# Fitting a nanobody to the helices and loops of TusA

A protein surface that mixes oily and charged groups sets a binder two tasks at once: it must cover the nonpolar side chains closely, and it must give any polar group it buries a partner in place of water. The site considered here is such a surface, formed by helices and loops of the sulfurtransferase TusA from Micrococcales. The binder is a nanobody of 124 residues. All structures here are computer models, and binding effects are predicted by evaluating their interfaces, not measured.

Target sequence: MSTPGACGASDGGSTGRSPTGEPSVVEESSVEESPTTVDARGARCPMPVIMVARAAASLPGGSLVTLIATDPAARHDVPAWARIRGHVVVDDSPAPSRPDEVRITVRLSEHG

Starting nanobody: EVQLVESGGGLVRAGGSLRLSCAASLRFDPDNFIVVGWFRQDPGKEREFVAAIIVNVDSTSYPDSVKGRFTISKDNARNAVYLQMNNLKPEDTAVYYCAVFVEYSDSRELYEYWGQGTQVTVSS

Co-folded model of the target and the binder:
């Protein structure tokens, strides 16, 4: 029975711990960056969707947030989250060089 | 001020079963985004993901280490989530924690709540 959201059912038991995330050591107030990227590689569901939801909380409406994940369940979970919250998935195509990675970009709803 | 109460832990022989319960004071309102997870922690190790359910859509997930042995389920009437653990092994010995992640319909804040944990001990 291929039921929805079966984490760990996908082929390819990749080790999830990619390079350590680099904490921000220096803050430069004069530089504003592009849309936020949430690196959830190695995290299993539900953590990727939780991580993107948490990042979204600190961003203004209309912002773009891109999730990068290796757990295929994120492909289902993140759009489900976006639908419930009124956000819009604007891109879910994987990078050509990393076809096994889930890459989803969401535009956050305006204030409610 | 969401309260989570875990129960159902205990001592069981290898091969046995336990059913953990997580009762939440939070109503599982379909207008909110709600994830309930079970995590465990062995002494001296980091907390490990065990099972989760996205309550809104009944999407469930498990790591390979518990595949086919553990099942997470929910009971909307009781605002409770269960973890059925079958074919338990000594390696499953740990403190098991319930966690709730909720995004309320009128906020983009993600709230995170944890229970106090329930001990599961599997003897060989």
């Amino acid at each position: 029975m291929s039921t929805p959201g079966a984490c760990g059912a996908s082929d390819g038991g990749s080790t999830g711990r990619s390079p350590t995330g680099e904490p921000s050591v220096v803050e430069e107030s004069s530089v504003e960056e592009s849309p936020t990227t949430v690196d959830a590689r190695g995290a299993r569901c539900p953590m990727p969707v939780i991580m993107v939801a948490r990042a979204a909380a600190s961003l203004p409406g209309g912002s773009l947030v891109t999730l990068i994940a290796t757990d295929p369940a994120a492909r289902h979970d993140v759009p489900a989250w976006a639908r419930i919250r009124g956000h819009v998935v604007v891109d879910d195509s994987p990078a050509p060089s990393r076809p096994d990675e889930v890459r989803i970009t969401v535009r956050l709803s305006e204030h409610g | 001020e969401v309260q989570l109460v875990e129960s159902g832990g205990g001592l069981v022989r290898a091969g046995g079963s336990l059913r953990l319960s997580c009762a939440a004071s939070l109503r599982f309102d379909p207008d909110n985004f709600i994830v309930v997870g079970w995590f465990r922690q062995d002494p001296g190790k980091e907390r490990e993901f065990v099972a989760a359910i996205i309550v809104n859509v009944d999407s469930t997930s498990y790591p390979d280490s518990v595949k086919g042995r553990f099942t997470i389920s929910k009971d909307n009437a009781r605002n409770a989530v269960y973890l059925q653990m079958n074919n338990l092994k000594p390696e499953d010995t740990a403190v098991y924690y319930c966690a709730v992640f909720v995004e309320y319909s009128d906020s983009r804040e993600l709230y995170e709540y944890w229970g106090q944990g329930t001990q599961v001990t599997v003897s060989s």

Residues are numbered sequentially along each chain, not by an antibody convention. Replacements are always in the binder, and the residues they touch belong to the target. Each design is made from, and compared with, the best so far, called the template.

## The helical face and its flanks

The first design changes Glu103 to Gln in CDR3, the third binding loop. The glutamate forms a hydrogen bond with the target's Trp81 and a salt bridge with its Arg85. The replacement is predicted to be helpful, and this design becomes the template. In a shifted pose, Gln103 keeps the bond to Trp81 and hydrogen-bonds to Arg85 through both side chain and backbone. A neutral amide probably suits the spot because it offers polar partners without the cost of stripping water from a charge.

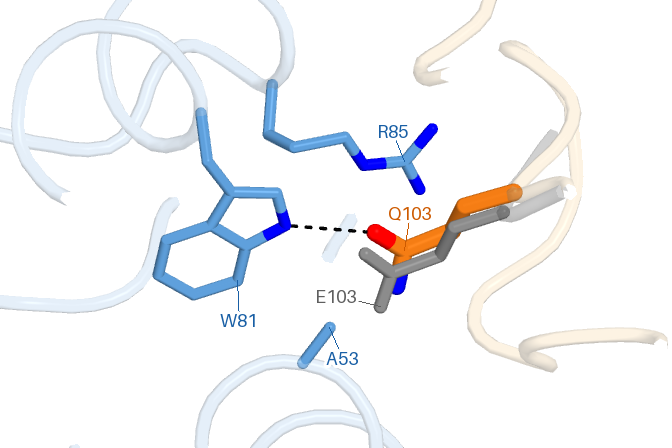
Glu103 to Gln near the target's Trp81 and Arg85, with the old binder laid onto the new pose; in the close-ups the old side chain is gray, the new one orange and target residues blue. The close-ups each come from a single predicted structure, whose polar contacts are dashed; the text counts only contacts that most of the models share.

Next come Val57 to Phe in CDR2 and Leu110 to Tyr in CDR3. The valine only grazes the target's Ala80, while the leucine rests on Ile50 and Arg54. By the model, this design is less likely to bind, so the template stays. Phe57 reaches Ala80 and Ile84, but Tyr110 leaves Ile50 and hydrogen-bonds to Arg54. The pose moves, Gln103 loses a hydrogen bond to Arg85, and the target's Arg44 gains both a salt bridge with binder Asp64 and a like-charged neighbor in binder Lys67. Either replacement could be responsible.

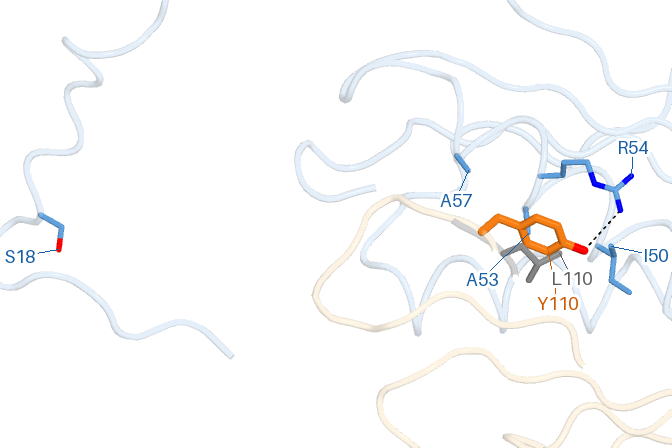
Leu110 to Tyr, with the target's Ile50, Ala53 and Arg54.

Phe101 to Trp enlarges a CDR3 ring that lies against the target's Ile50. The model rates this design more likely to bind, and Trp101 is carried forward. As the pose adjusts, the indole covers Pro46 as well as Ile50. The broader nonpolar contact plausibly outweighs a hydrogen bond lost between binder Arg108 and the backbone of target Glu110.

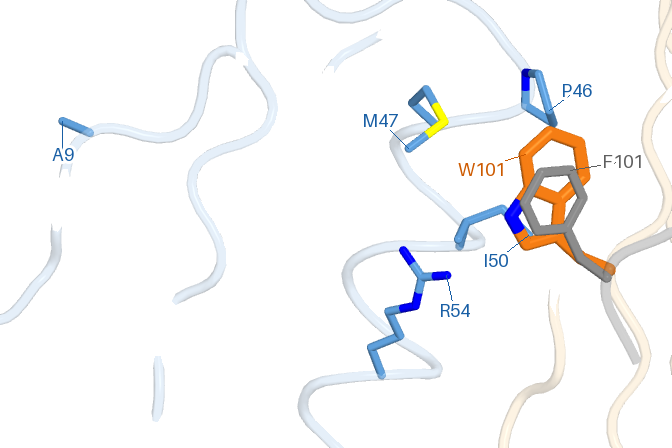
Phe101 to Trp, with the target's Pro46, Met47 and Ile50.

In CDR2, one design combines Asn56 to Pro with Ser59 to Arg. The asparagine touches the target's Ile84, and the serine hydrogen-bonds to Asp77. Together the replacements are predicted to be helpful, and both enter the template. Pro56 stays on Ile84, while Arg59 lies along His76 and forms a salt bridge with Asp77. The pose shifts, bringing binder Val57 onto Ala80 but drawing Trp101 off Pro46 and Leu110 off Ile50. Proline may stiffen the loop and arginine complements the acid, though their shares cannot be separated.

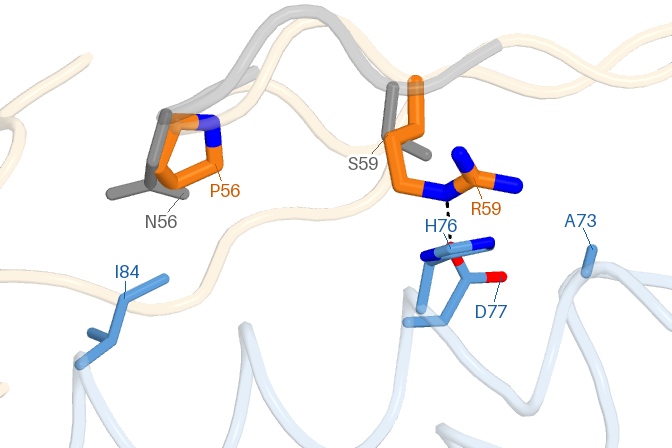
Ser59 to Arg and Asn56 to Pro, with the target's His76, Asp77 and Ile84.

Phe33 to Met alters the CDR1 residue that sits against the target's Val49, Trp81 and Ile84. The prediction is that it is harmful, and Phe33 stays. Methionine touches the same residues, so the contacts alone do not explain the loss. A flat, rigid ring may fill this patch better than a flexible chain.

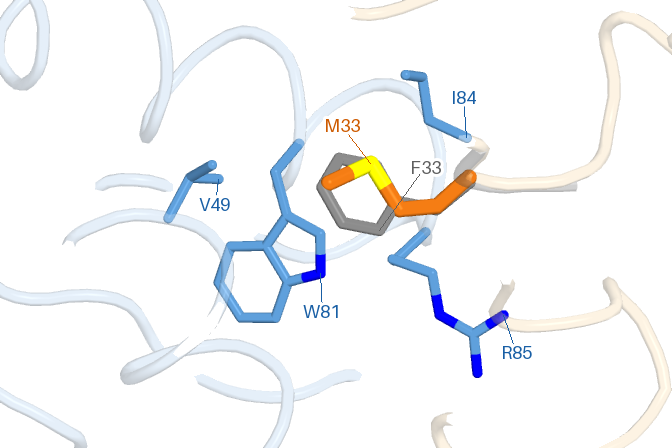
Phe33 to Met beside the target's Val49, Trp81 and Ile84, with the old binder laid onto the new pose.

The following design makes two replacements, Arg59 to His and Leu110 to Phe. In the template, the arginine meets the target's His76 and Asp77, and the leucine meets Ala53 and Arg54. This design is far less likely to bind, by the model, and is set aside. His59 trades the salt bridge for a hydrogen bond to Asp77, leaves His76 and touches Cys7. Phe110 adds contact with Ile50. Weaker pairing with the acid or an awkward fit of the phenyl ring could each contribute.

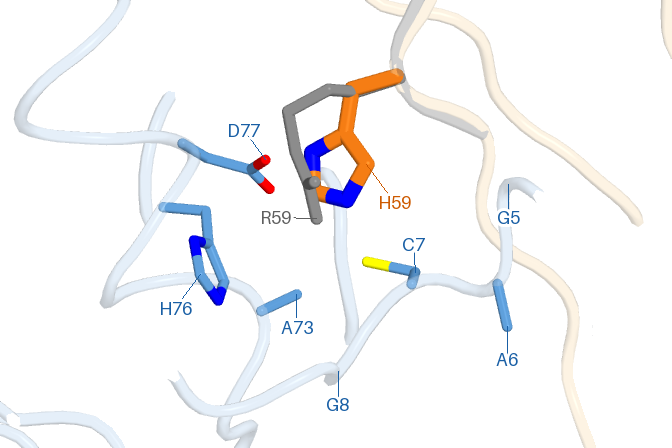
Arg59 to His near the target's Cys7, His76 and Asp77, with the old binder laid onto the new pose.

Arg59 to Ser and Gln103 to Glu restore two starting residues. The arginine pairs with the target's Asp77, and the glutamine contacts Trp81 and Arg85. The combination is predicted to be harmful, leaving the template unchanged. Ser59 keeps only a hydrogen bond to Asp77, and Glu103 regains its salt bridge with Arg85. The result agrees with the earlier preference for glutamine, although the serine may share the blame.

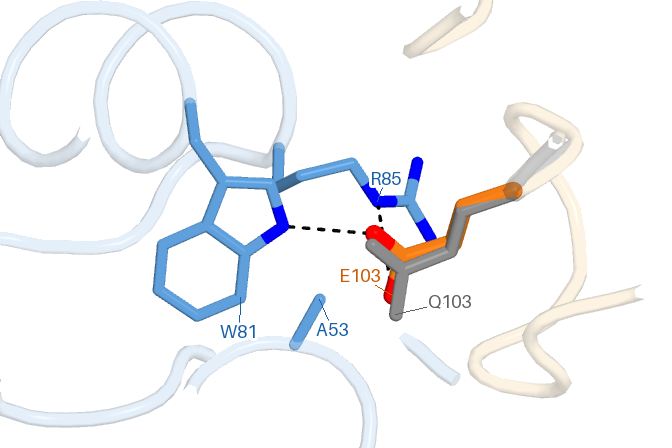
Gln103 to Glu beside the target's Trp81 and Arg85, with the old binder laid onto the new pose.

Tyr104 to Phe removes a hydroxyl from a CDR3 residue whose backbone hydrogen-bonds to the target's Arg85. The model finds it harmless but no improvement, so tyrosine remains. Phe104 makes the same bond, as expected for a contact that does not use the side chain.

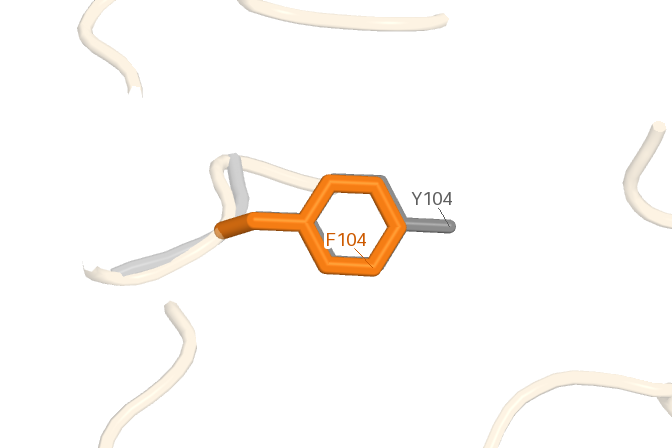
Tyr104 to Phe, with no target residue close enough to be drawn.

## Around the Cys45 loop and the CDR3 rim

Ala52 to Lys in CDR2 is paired with Tyr111 to Ser in CDR3. The alanine touches the target's Pro46, and the tyrosine has no lasting target contact. The pair is predicted to be helpful and joins the template. Lys52 runs past Cys45 to form a salt bridge with Asp77, while Ser111 makes no steady contact either. In the shifted pose, binder Phe39 and Trp101 settle on Pro46 and Leu110 returns to Ile50, while Val35 leaves those two target residues and Val57 leaves Ala80. Lysine is the likelier cause, though an indirect effect of serine is possible.

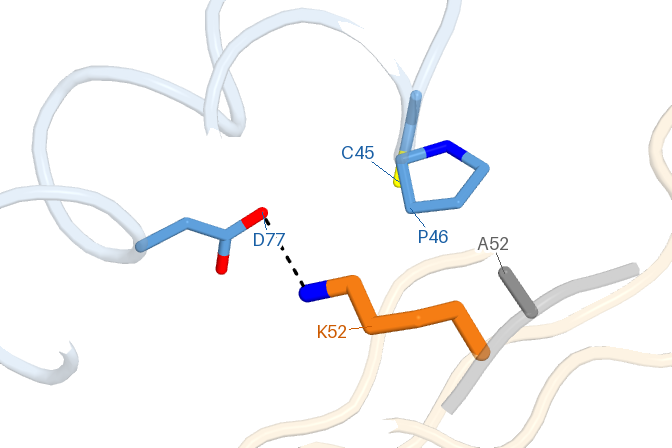
Ala52 to Lys, with the target's Cys45, Pro46 and Asp77.

Another design carries Phe33 to Trp and Arg108 to Tyr. The phenylalanine covers the target's Val49, Trp81 and Ile84; the arginine, in CDR3, lies on Ala57 and Gly112 and hydrogen-bonds to the backbone of Leu59. The model judges the pair very harmful, and neither is kept. Trp33 extends to Ile50 and Ala53, binder Leu110 loses Ile50, and Tyr108 lacks the bond to Leu59. The indole may crowd the interface despite touching more of it, but its effect is not isolated.

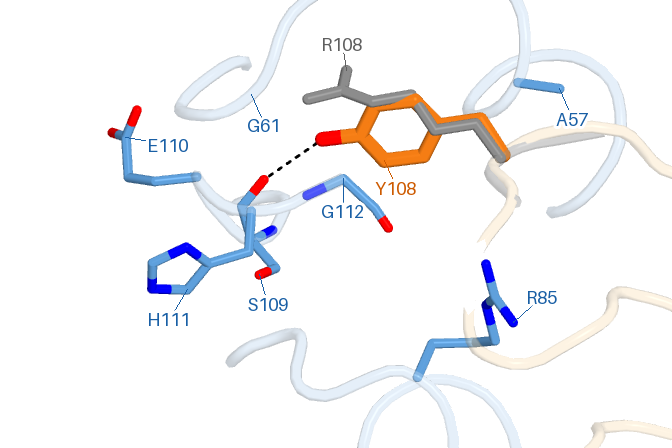
Arg108 to Tyr near the target's Ala57, His111 and Gly112, with the old binder laid onto the new pose.

Ser107 to Thr adds a methyl group to another CDR3 residue that binds the target's Arg85 through its backbone. Predicted binding is about the same, and serine is retained. Thr107 preserves the bond, which suggests that its side chain matters little. Binder Arg59, whose salt bridge with Asp77 is absent in the current template, regains it without evident benefit.

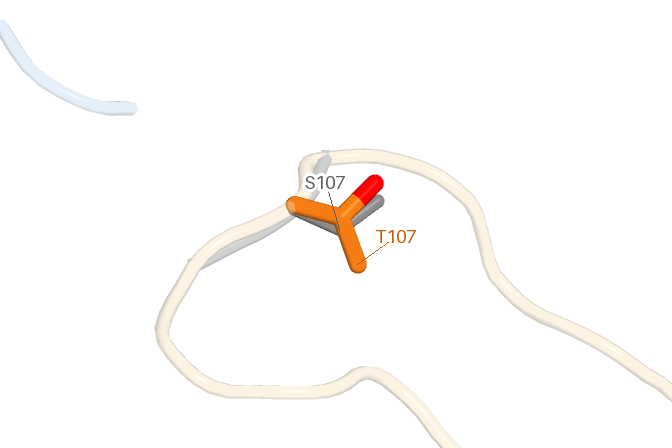
Ser107 to Thr, with the old binder laid onto the new pose and no target residue close enough to be drawn.

Lys52 to Leu exchanges the side chain that touches the target's Cys45 and pairs with Asp77. By the model, binding becomes less likely, so lysine stays. Leu52 contacts Cys45 and Pro46 but offers the acid nothing, and binder Phe33 and Phe49 lose Val49 and Pro46, respectively. Arg59 resumes its salt bridge with Asp77, yet apparently cannot compensate. This points to position 52 as a valuable place for positive charge.

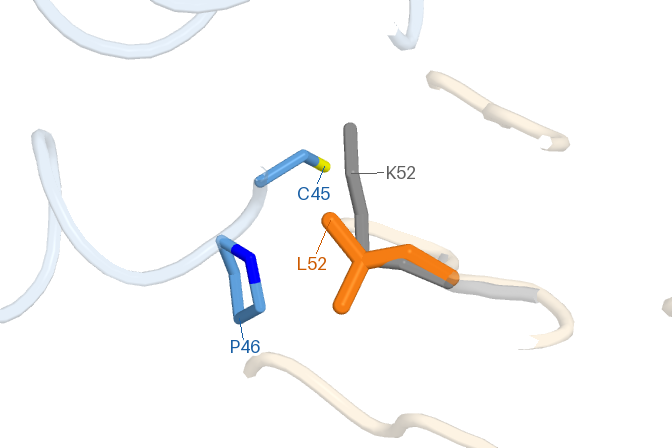
Lys52 to Leu, with the target's Cys45 and Pro46.

Ser107 to Gln and Arg108 to Leu change neighboring residues that hydrogen-bond to the target's Arg85 and Leu59, respectively. The design is predicted to be harmless, with no gain, and the template stands. Although the pose shifts, Gln107 keeps the backbone bond, and Leu108 still lies on Ala57 and Gly112. The bond to Leu59 thus seems dispensable, which makes its loss a poor explanation for the earlier result with Trp33 and Tyr108.

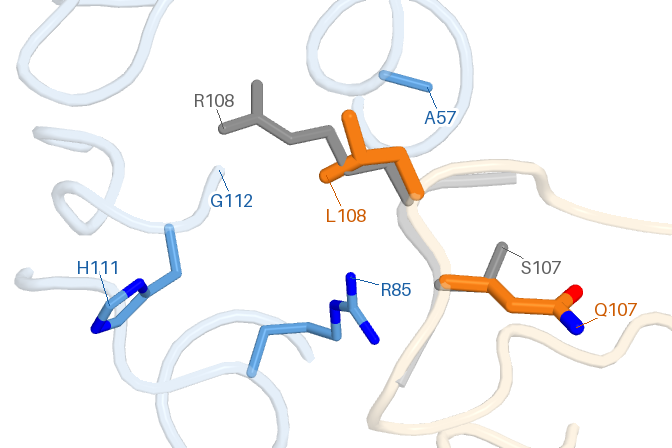
Arg108 to Leu and Ser107 to Gln near the target's Ala57, Arg85 and Gly112, with the old binder laid onto the new pose.

## Around Asp77, Ile84 and Ile50

Asn32 to Asp in CDR1 accompanies Arg59 to Trp. The asparagine just brushes the target's Ile84, and the arginine rests on His76 and Asp77. The model expects little difference, and neither replacement is adopted. Asp32 remains marginal, while Trp59 covers His76 and hydrogen-bonds to Asp77. With Lys52 serving the acid, a charge at position 59 may be unnecessary.

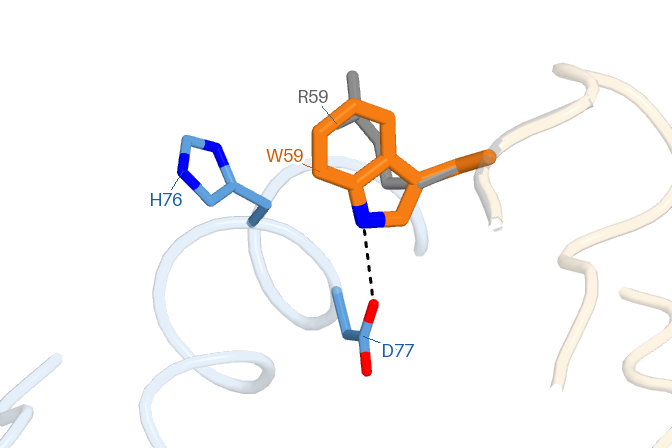
Arg59 to Trp beside the target's His76 and Asp77, with the old binder laid onto the new pose.

Asn32 to Val puts a nonpolar side chain at that same glancing contact with the target's Ile84. The predicted effect is neutral, so asparagine stays. Valine scarcely reaches Ile84 either, and the position is probably too peripheral for its chemistry to matter.

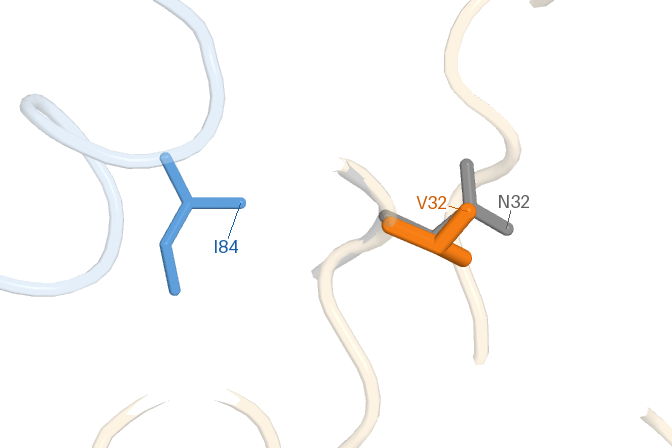
Asn32 to Val near the target's Ile84, with the old binder laid onto the new pose.

Arg59 to Ala trims the side chain lying on the target's His76 and Asp77 to a methyl group. This is predicted to be harmless, though it does not displace the template. Ala59 has no persistent target contact. The earlier designs that lost ground on replacing Arg59 each carried a second replacement and lacked Lys52, so the lysine may have made the arginine redundant.

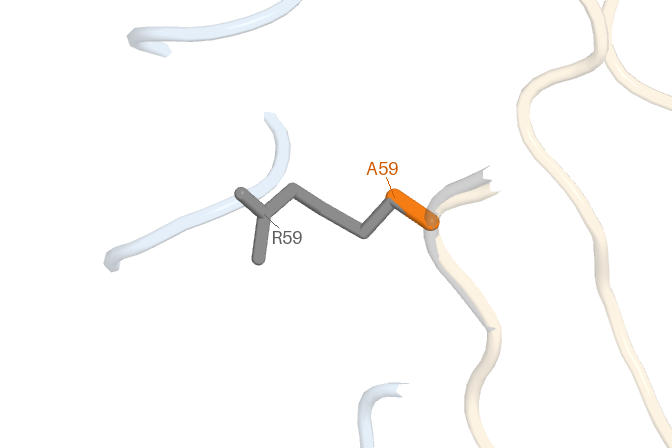
Arg59 to Ala, with the old binder laid onto the new pose and no target residue close enough to be drawn.

Lys52 to Ala and Trp101 to Phe return two positions to their starting residues. The lysine contacts the target's Cys45 and Asp77, and the tryptophan spans Pro46 and Ile50. The model makes this design much less likely to bind, and the template is kept. Ala52 touches only Pro46, and Phe101 only Ile50. The pose shifts, and framework residues Phe39 and Phe49 lose Pro46 and Cys45, respectively. Both reversals probably contribute, given the single replacements already seen at these positions.

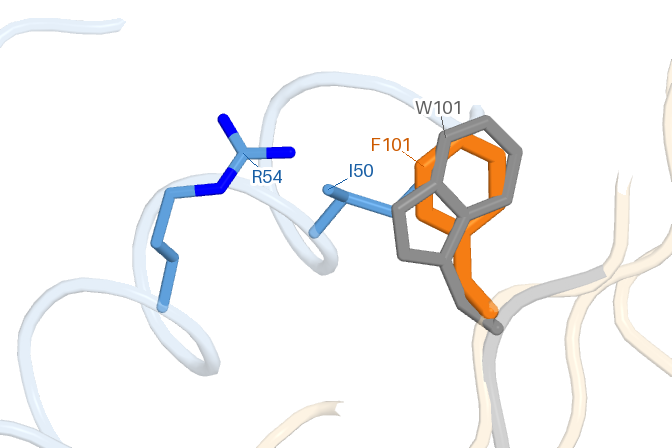
Trp101 to Phe, with the target's Ile50 and Arg54.

Ile54 to His changes a CDR2 residue that leans against the target's Asp77. The replacement is harmful in the prediction and is dropped. His54 touches Ala80 instead of pairing with the acid, while binder Phe33 slips from Ile84 toward Ile50 and Arg59 loses Asp77. The branched isoleucine may help hold its neighbors in place.

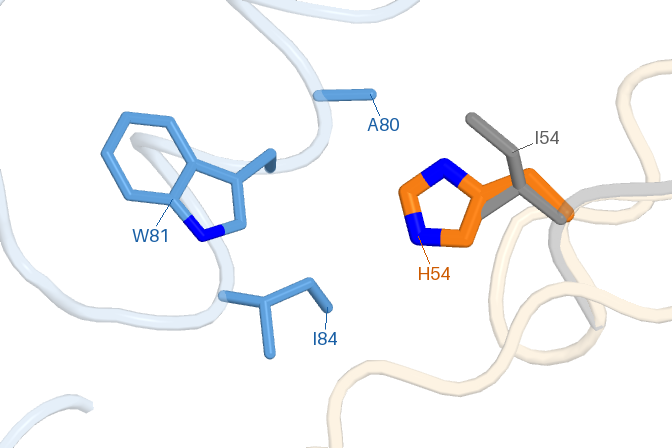
Ile54 to His, with the target's Ala80, Trp81 and Ile84.

Leu110 to Gln places a polar side chain where leucine covers the target's Ile50, Ala53 and Arg54. This design is less likely to bind, by the model, so leucine remains. Gln110 touches only Arg54, and in the shifted pose binder Ser107 loses its bond to Arg85. An amide is probably a poor cover for this nonpolar stretch of helix.

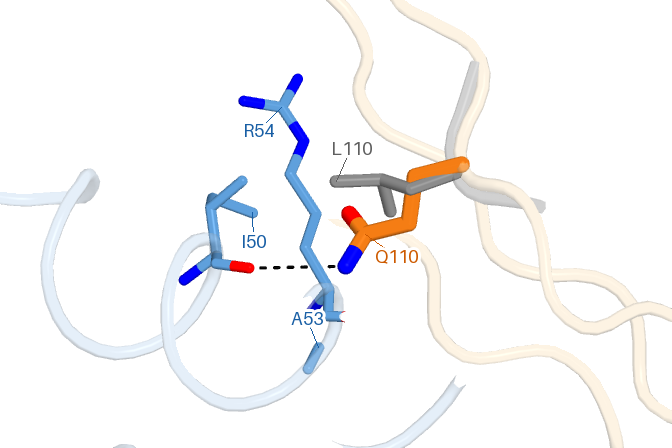
Leu110 to Gln, with the target's Ile50, Ala53 and Arg54.

## The interface as a whole

The best design carries Lys52, Pro56, Arg59, Trp101, Gln103 and Ser111. It is predicted to be far more likely to bind than the starting nanobody, and its interface is modelled with confidence.

Final nanobody: EVQLVESGGGLVRAGGSLRLSCAASLRFDPDNFIVVGWFRQDPGKEREFVAKIIVPVDRTSYPDSVKGRFTISKDNARNAVYLQMNNLKPEDTAVYYCAVWVQYSDSRELSEYWGQGTQVTVSS

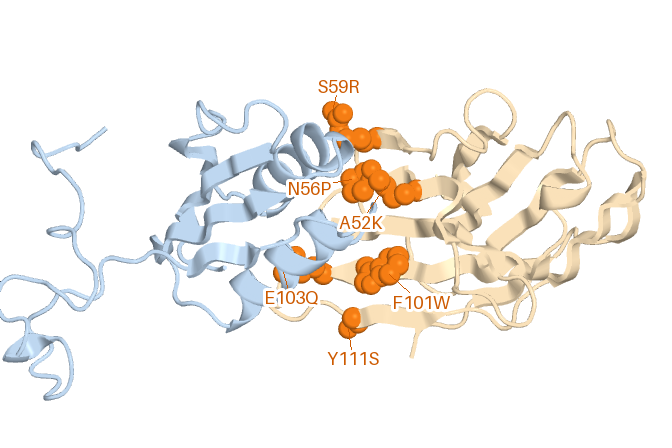
The final complex, with the target pale blue, the binder pale orange and side chains that differ from the start shown as orange spheres.

The predictions favor well-fitted nonpolar cover for this target: tryptophan at binder position 101 over Pro46 and Ile50, phenylalanine at 33 against Val49, Trp81 and Ile84, and leucine at 110 over Ile50, Ala53 and Arg54. The target's Asp77 is best met by lysine at 52, with isoleucine at 54 alongside. At Trp81 and Arg85, the neutral amide of Gln103 is preferred to an acid.

Binder positions 32, 104 and 107 tolerate the replacements tried, as does 59 once Lys52 is present, and 108 accepts leucine alongside Gln107. The predictions argue against methionine at 33, losing the charge at 52, histidine at 54 and glutamine at 110. Larger rings at 33 and 110 also call for caution, although they appear only in paired replacements.